Substitutions in a nanobody against a Rhodococcus kroppenstedtii protein

The target is an unannotated protein from Rhodococcus kroppenstedtii.

Target sequence: MVEQSASGTFDLGVTERDGVVIVSVFGEVDLVTSHRLAATAIPAAVDAEAGLIIDATEVTFLSSSGLSVLLQAIGAVPAGARSAIVSTHPSVRRVITVSGLDTTIVTTPDVESALRAVRNPR

Starting nanobody, numbered sequentially along the chain: QVQLQESGGGLVQAGGSLRLSCAASGSNLDINTMDWDRQAPGKQRELVATIDADLNPAYADSVKGRFTISRDNAKNTVYLQMNSLKPEDTAVYYCNAFIKIAKFRYERYWGQGTQVTVSS

Folding the sequences together gives this model.
């Protein structure tokens, strides 16, 4: 494990793989960090013509405000493009399940599965 | 190369005020958010305040009502007005900017930090 989680610091990354936009989120998504997430993820999603992945692998806490931001970003993806969420932390998976998000958006345990889901939807 | 430079730190008595500034240098910067983080000795770095390009701020609960973040987009500069300072606010304050450097690539750039010390 990389020692990034030891900092306890919220962080974001935006990159792409094979044209698919990947927004990587780290740490705790609470009220103040969800504003930072929104300012980044929503504009990135607007441009995600080949698809959007929210990589929440390193998220350790997801508030209701954070979840709302993720929904806004997913809703901003261009028509015809798909989205997926990567999560592994039990508390994050529980929030996704309780909210019902996993019934409308593909959730996967890793980025490779998310890429397949976004690029080759069937 | 993007560089961030903080100023305005120092020693102040409890109840006092300080104003931090941070300018991002570089040509044609597409700056998403500008933030202030802080790290006290022996503690994890925490986000204190953030402001987006549309000038919408957000604050950590520990500073809400006492600190004000603002941003001058023409100067690529972020400010943190810190009022009613407490000894608990003693930390190194780091400016950072999240910058779009390509269509699908953002990078976060950090300043070197400025010490704020609040004496009781």
């Amino acid at each position: 494990m990389v020692e990034q989680s030891a900092s306890g610091t919220f962080d974001l990354g935006v990159t792409e793989r094979d044209g698919v936009v990947i927004v990587s989120v780290f740490g705790e998504v609470d009220l103040v960090t969800s504003h930072r997430l929104a300012a980044t993820a929503i504009p990135a999603a607007v441009d995600a013509e080949a698809g959007l992945i929210i990589d929440a692998t390193e998220v350790t806490f997801l508030s209701s405000s954070g979840l709302s931001v993720l929904l806004q970003a997913i809703g901003a993806v261009p028509a015809g493009a798909r989205s997926a969420i990567v999560s592994t932390h039990p508390s994050v998976r529980r929030v996704i399940t309780v909210s019902g998000l996993d019934t409308t958006i593909v959730t996967t345990p890793d980025v490779e599965s998310a890429l397949r889901a976004v690029r080759n939807p069937r | 190369q993007v560089q961030l430079q903080e100023s305005g730190g120092g020693l102040v008595q409890a109840g006092g005020s300080l104003r931090l500034s941070c300018a991002a240098s570089g040509s044609n910067l597409d700056i998403n958010t500008m933030d202030w983080d802080r790290q006290a000795p022996g503690k994890q770095r925490e986000l204190v305040a953030t402001i987006d390009a549309d000038l919408n701020p957000a604050y950590a609960d520990s500073v809400k009502g006492r600190f004000t973040i603002s941003r001058d987009n023409a100067k690529n500069t972020v400010y943190l007005q810190m009022n009613s300072l407490k000894p608990e606010d003693t930390a190194v304050y780091y400016c950072n900017a999240f910058i779009k450097i390509a269509k699908f690539r953002y990078e976060r750039y950090w300043g070197q930090g400025t010490q704020v010390t609040v004496s009781s």

All structures and binding effects here are computed predictions, not laboratory measurements.

1. Problem: The starting design is the first template, meaning the best binder so far. Its Y106, in CDR3, rests against target strand residue V14. Could you tell me whether Y106->R improves predicted affinity? Solution: No, predicted affinity drops sharply, and the template stays. The variant cannot be placed reliably on the target. A flexible, charged arginine is probably a poor replacement for an aromatic ring against nonpolar valine.

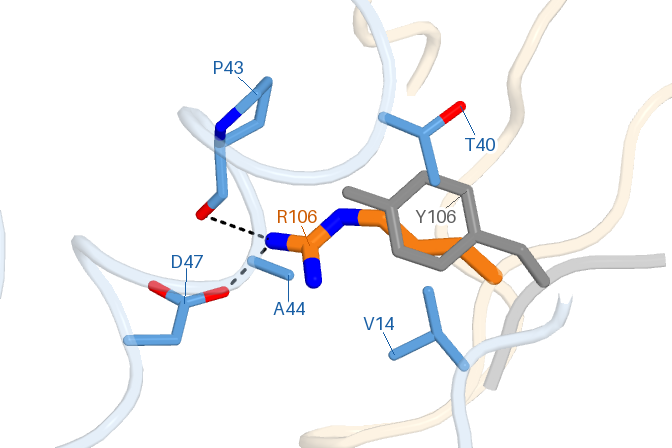
Y106->R near target V14, T40 and P43, with the old side chain gray, the new one orange and target residues blue. Only one of the repeated predictions is pictured each time, with dashes for its possible hydrogen bonds; only those that persist from model to model count as bonds in the text.

2. Problem: Binder R108, in CDR3, forms a salt bridge with target D11 but lies near the like charge of target R36. Weaker or stronger: the binder with R108->Y? Solution: Neither; predicted binding is about the same, so R108 stays. Tyrosine lies against target D11, L12 and R36 and hydrogen-bonds to R36. These contacts and the relief of repulsion may roughly repay the lost salt bridge.

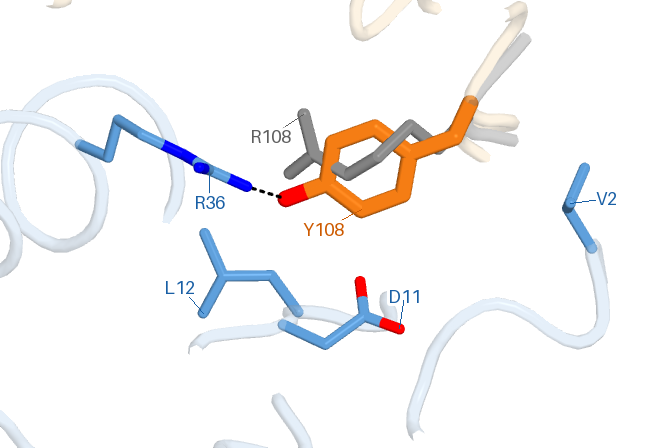
R108->Y beside target D11, L12 and R36.

3. Problem: The template's R108 still pairs with target D11, close to target R36. Could you check whether R108->I gives the target a stronger partner? Solution: No, a far weaker one is predicted, and it is set aside. No dependable binding arrangement emerges. Removing the positive charge is evidently not enough, and a branched, nonpolar side chain may sit badly between two charged neighbors.

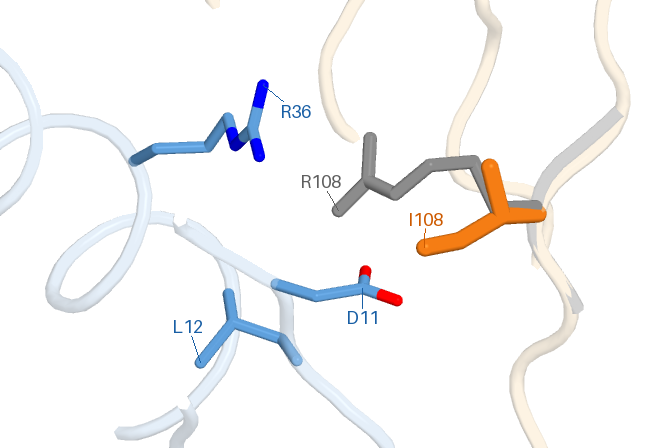
R108->I, overlaid on the template's pose, with target D11, L12 and R36.

4. Problem: Binder R108 again starts between the attraction of target D11 and the repulsion of target R36. True or false: R108->H would boost affinity. Solution: True, predicted affinity goes up, and this variant becomes the template. Histidine hydrogen-bonds to target D11 and the backbone of target L12. Being smaller and mostly uncharged, it plausibly fits beside R36 more comfortably while still suiting the polar surroundings.

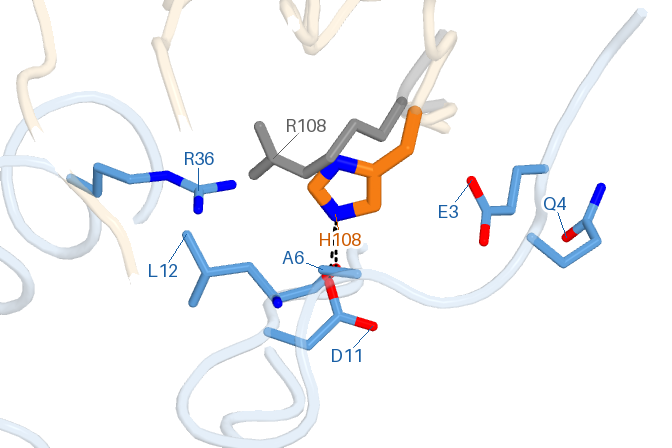
R108->H with target D11, L12 and R36.

5. Problem: Binder F98, in CDR3, nestles against target L12 on a strand and T40 on a helix. Label the F98->S variant as gain, loss or neutral for binding. Solution: A large predicted loss, so F98 stays. The model finds no convincing placement for the binder. Small, polar serine probably cannot fill the space between strand and helix as the phenyl ring does.

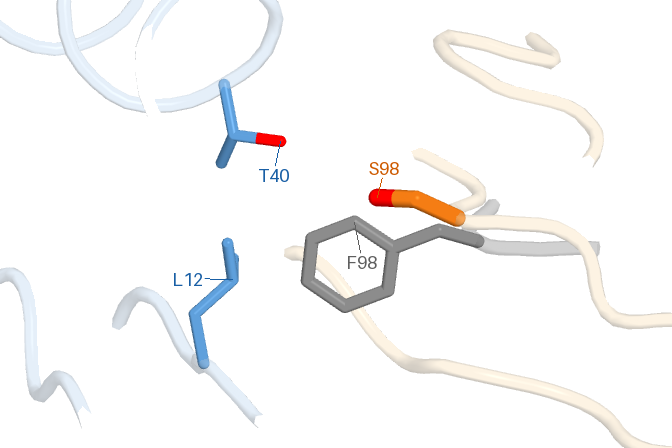
F98->S beside target L12 and T40.

6. Problem: Binder N56, in CDR2, has no consistent target contact, while Y106 leans on target V14 and T40. Would the variant with N56->H and Y106->L be a stronger or a weaker candidate? Solution: Much weaker, the prediction suggests, and neither substitution is kept. The bound arrangement is uncertain. Losing the tyrosine ring is the likelier cause, given its contacts, but the pair does not separate the two effects.

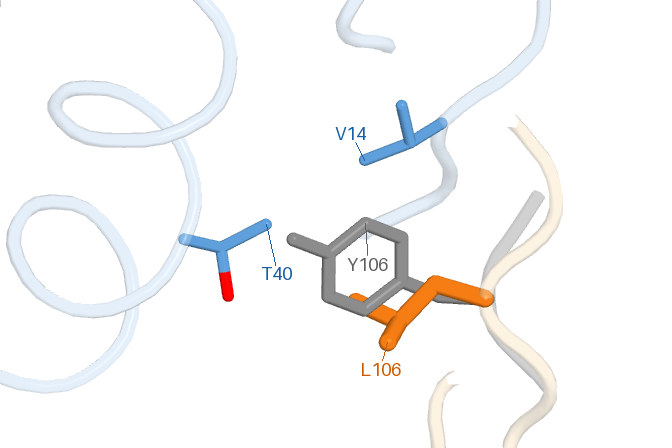
Y106->L, overlaid on the template's pose, with target V14 and T40.

7. Problem: Binder E107 lies in CDR3 without any lasting contact with the target. Please tell me whether E107->W improves affinity. Solution: No, computed affinity drops, and E107 stays. Tryptophan finds no lasting contact either, so its large ring adds no evident interaction. The contacts do not explain the decline.

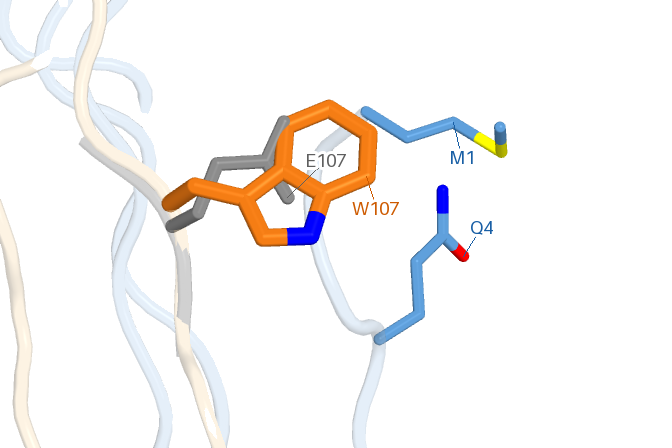
E107->W with target M1 and Q4.

8. Problem: Binder F104, in CDR3, sits against target E16, V21 and D47, and its backbone hydrogen-bonds to that of target T15. Weaker or stronger: the binder with F104->W? Solution: Far weaker in the prediction, leaving the template unchanged. The model cannot settle on a complex. Tryptophan preserves aromatic character, but its double ring may be too bulky for this site.

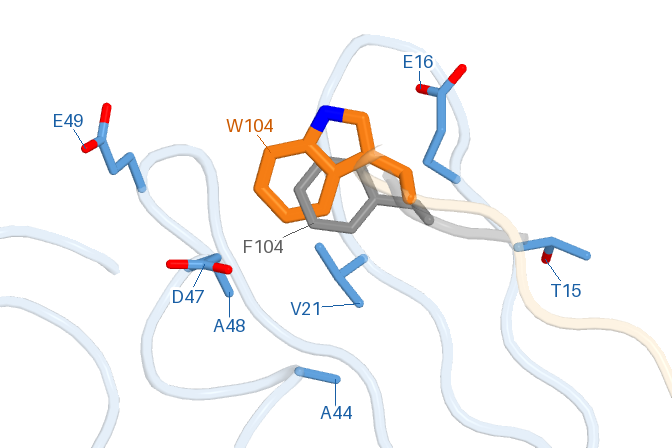
F104->W among target T15, E16, V21 and D47.

9. Problem: Binder A58, in CDR2, touches H35 on a target helix. If you have time, could you check whether A58->N makes a stronger partner than the template? Solution: No, a much weaker one is expected, so A58 stays. There is no trustworthy pose to inspect. Perhaps the close approach to the helix leaves room for a methyl group but not a larger, polar amide.

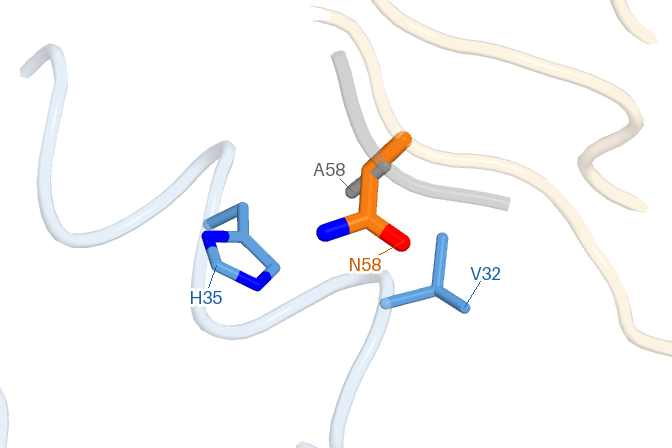
A58->N beside target V32 and H35.

10. Problem: The template's F104 still meets target V21 and the acidic E16 and D47, with a backbone hydrogen bond to target T15. True or false: F104->H would boost affinity. Solution: True, modelled affinity rises greatly, and this is the new template. Histidine stays against E16, V21 and D47 and gains hydrogen bonds to E16 and the D47 backbone, though the T15 bond is no longer seen. Elsewhere, binder K100 gains a salt bridge with target D47, while binder K103 settles against D47 and pairs with target E49. A compact, polar ring likely suits this acidic patch and may help position the neighboring lysines.

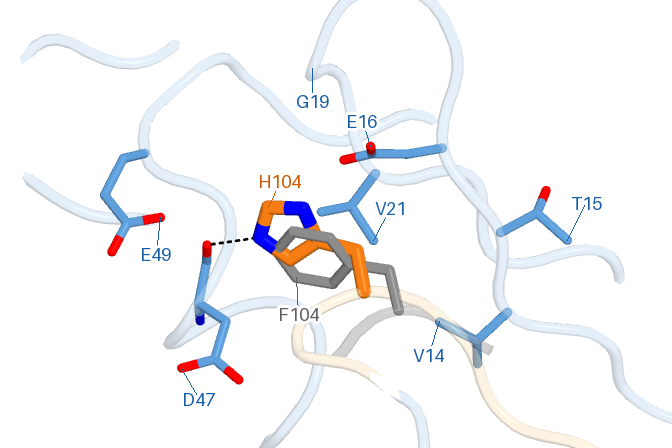
F104->H among target E16, V21, D47 and E49.

11. Problem: Binder Y59, in CDR2, only grazes target V32, while binder H108 hydrogen-bonds to target D11 and the L12 backbone. Label the variant with Y59->F and H108->G as gain, loss or neutral. Solution: A predicted gain, and both substitutions enter the template. F59 still only grazes V32, and G108 has no consistent target contact. The contacts do not account for the improvement, and neither substitution can be credited alone. The hydrogen bonds of H108 do appear dispensable in this setting.

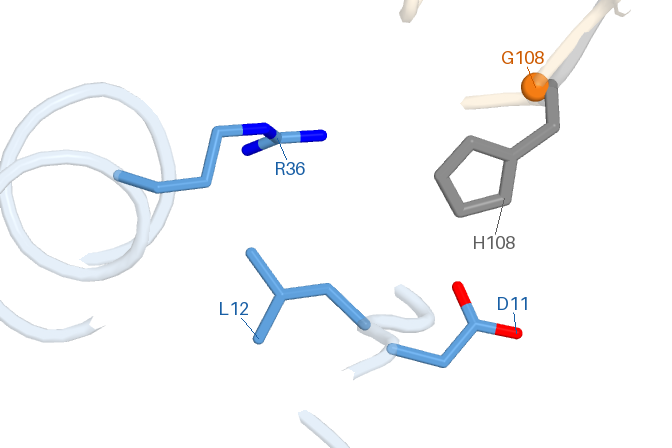
H108->G with target D11, L12 and R36.

12. Problem: Binder T50, in CDR2, lies against target R36. Binder Y106 contacts target V14 and T40 and shares a backbone hydrogen bond with V14. Would T50->S with Y106->L make a stronger or a weaker candidate? Solution: Far weaker by prediction, so both are discarded. No reliable complex results. This second failure involving L106 suggests that leucine cannot stand in for tyrosine, although losing the methyl group of T50 may also matter.

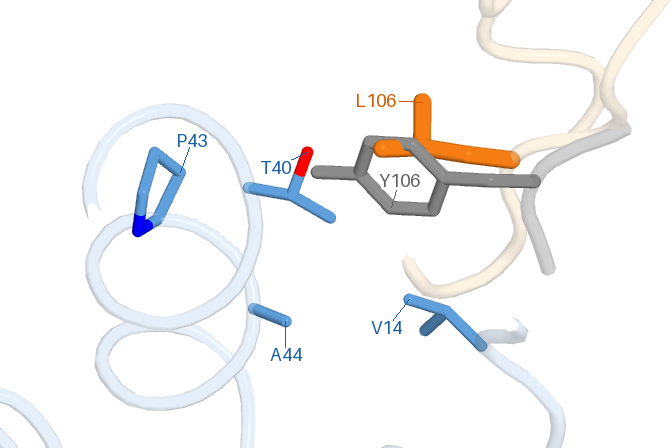
Y106->L, overlaid on the template's pose, with target V14, T40, P43 and A44.

13. Problem: Binder R105, in CDR3, hydrogen-bonds to target strand residue T15. Could you tell me whether R105->S improves affinity? Solution: No, predicted affinity is about steady, and R105 stays. Serine merely brushes target V14 and T15. The lost hydrogen bond seems to contribute little, perhaps because water can satisfy the same groups.

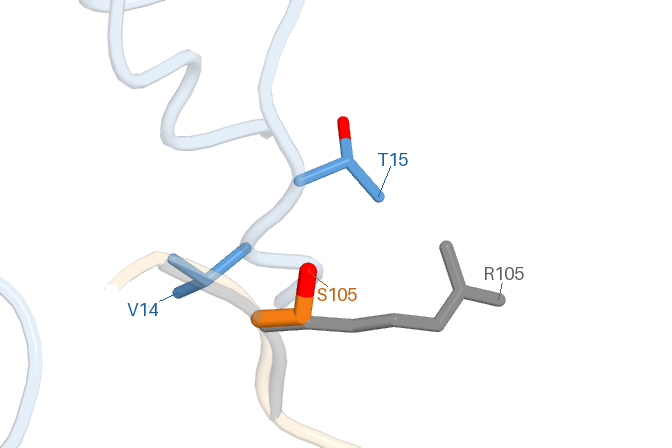
R105->S beside target V14 and T15.

14. Problem: Binder K103, in CDR3, rests on target D47 and forms a salt bridge with target loop residue E49. Weaker or stronger: the binder with K103->E? Solution: Much weaker, as modelled, so the lysine is retained. Glutamate holds no persistent contact with the target. Reversing the charge removes the salt bridge and probably brings repulsion from both acidic residues.

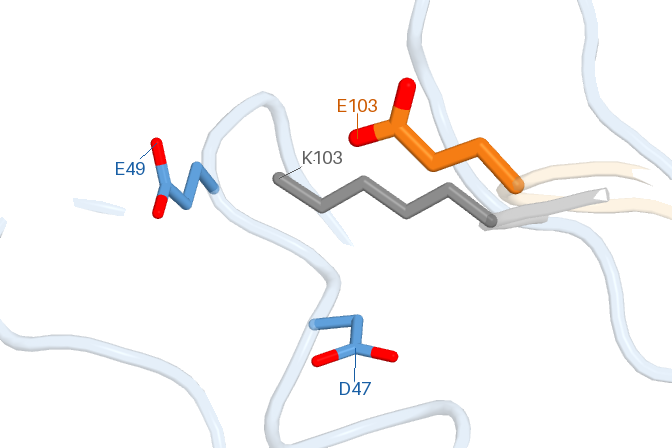
K103->E beside target D47 and E49.

15. Problem: Binder F59 lightly touches target V32, and binder N96, in CDR3, just reaches target R36. Could you check whether F59->A with N96->L gives the target a stronger partner? Solution: No, the predicted partner is far weaker, and the template stands. Its position on the target is unresolved. Such faint original contacts do not explain the loss. Either residue might support the binder's own shape, but their effects cannot be separated here.

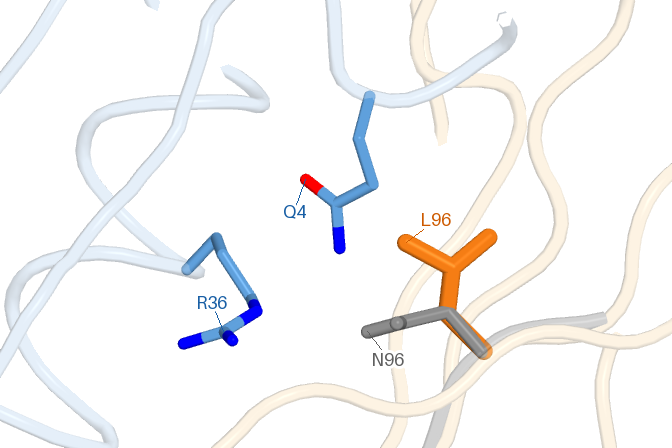
N96->L, overlaid on the template's pose, with target Q4 and R36.

16. Problem: Binder N32, in CDR1, hydrogen-bonds to target T40 and the A39 backbone. Binder Y106 lies against target V14 and T40, bonding backbone to backbone with V14. True or false: N32->T with Y106->H would boost affinity. Solution: False; predicted affinity falls steeply, and neither is kept. T32 only skims A39 and T40, without the hydrogen bonds, while H106 keeps both interactions with V14 but loses T40. Target R36 loses its hydrogen bond to binder T33 and its packing with binder L47 and T50. Instead it hydrogen-bonds to binder N96, and binder T50 and N56 engage target H35. The grip on the helix seems to shift, though either substitution could be responsible.

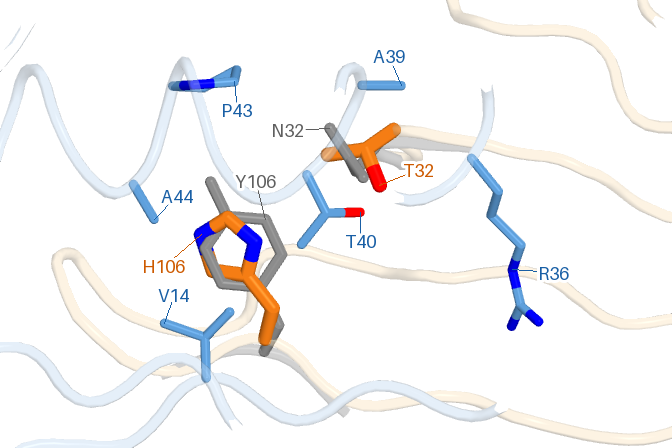
Y106->H and N32->T with target V14, R36, A39 and T40.

The best design overall is variant 11, which carries Y59->F, F104->H and R108->G (by way of H108) and is predicted to bind far better than the start.

Final sequence: QVQLQESGGGLVQAGGSLRLSCAASGSNLDINTMDWDRQAPGKQRELVATIDADLNPAFADSVKGRFTISRDNAKNTVYLQMNSLKPEDTAVYYCNAFIKIAKHRYEGYWGQGTQVTVSS

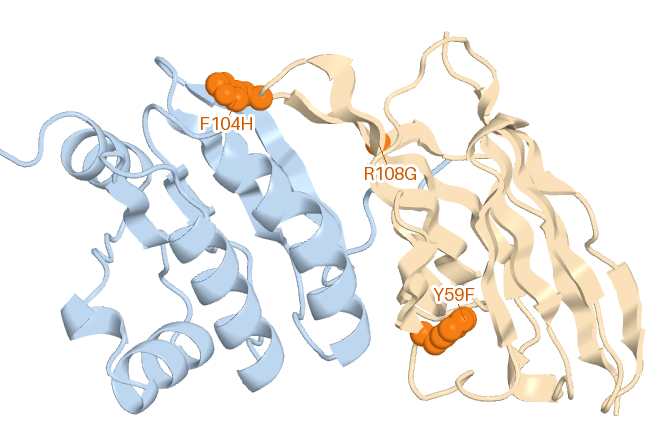
The final complex, with the target pale blue, the binder pale orange and side chains that differ from the start as orange spheres.

The predictions favor a binder that holds the target's helical face and neighboring strands together. On the helical side, binder D35 pairs with target R36, which binder T33, L47 and T50 surround. Binder N32 hydrogen-bonds to target A39 and T40, and the small binder A58 fits against target H35. The binder's aromatic F98 and Y106 link target strand residues L12 and V14 to T40. At the target's acidic patch of E16, D47 and E49, the preference is for a compact, hydrogen-bonding histidine at binder position 104, with positive charges at 100 and 103. Binder position 105 tolerates serine, and 108 does well with histidine, or with glycine alongside F59.

The predictions argue against serine at binder position 98, asparagine at 58, a negative charge at 103, tryptophan at 104 or 107, and isoleucine at 108. They also favor keeping Y106, since every variant replacing it fares far worse, although only arginine is tested there alone.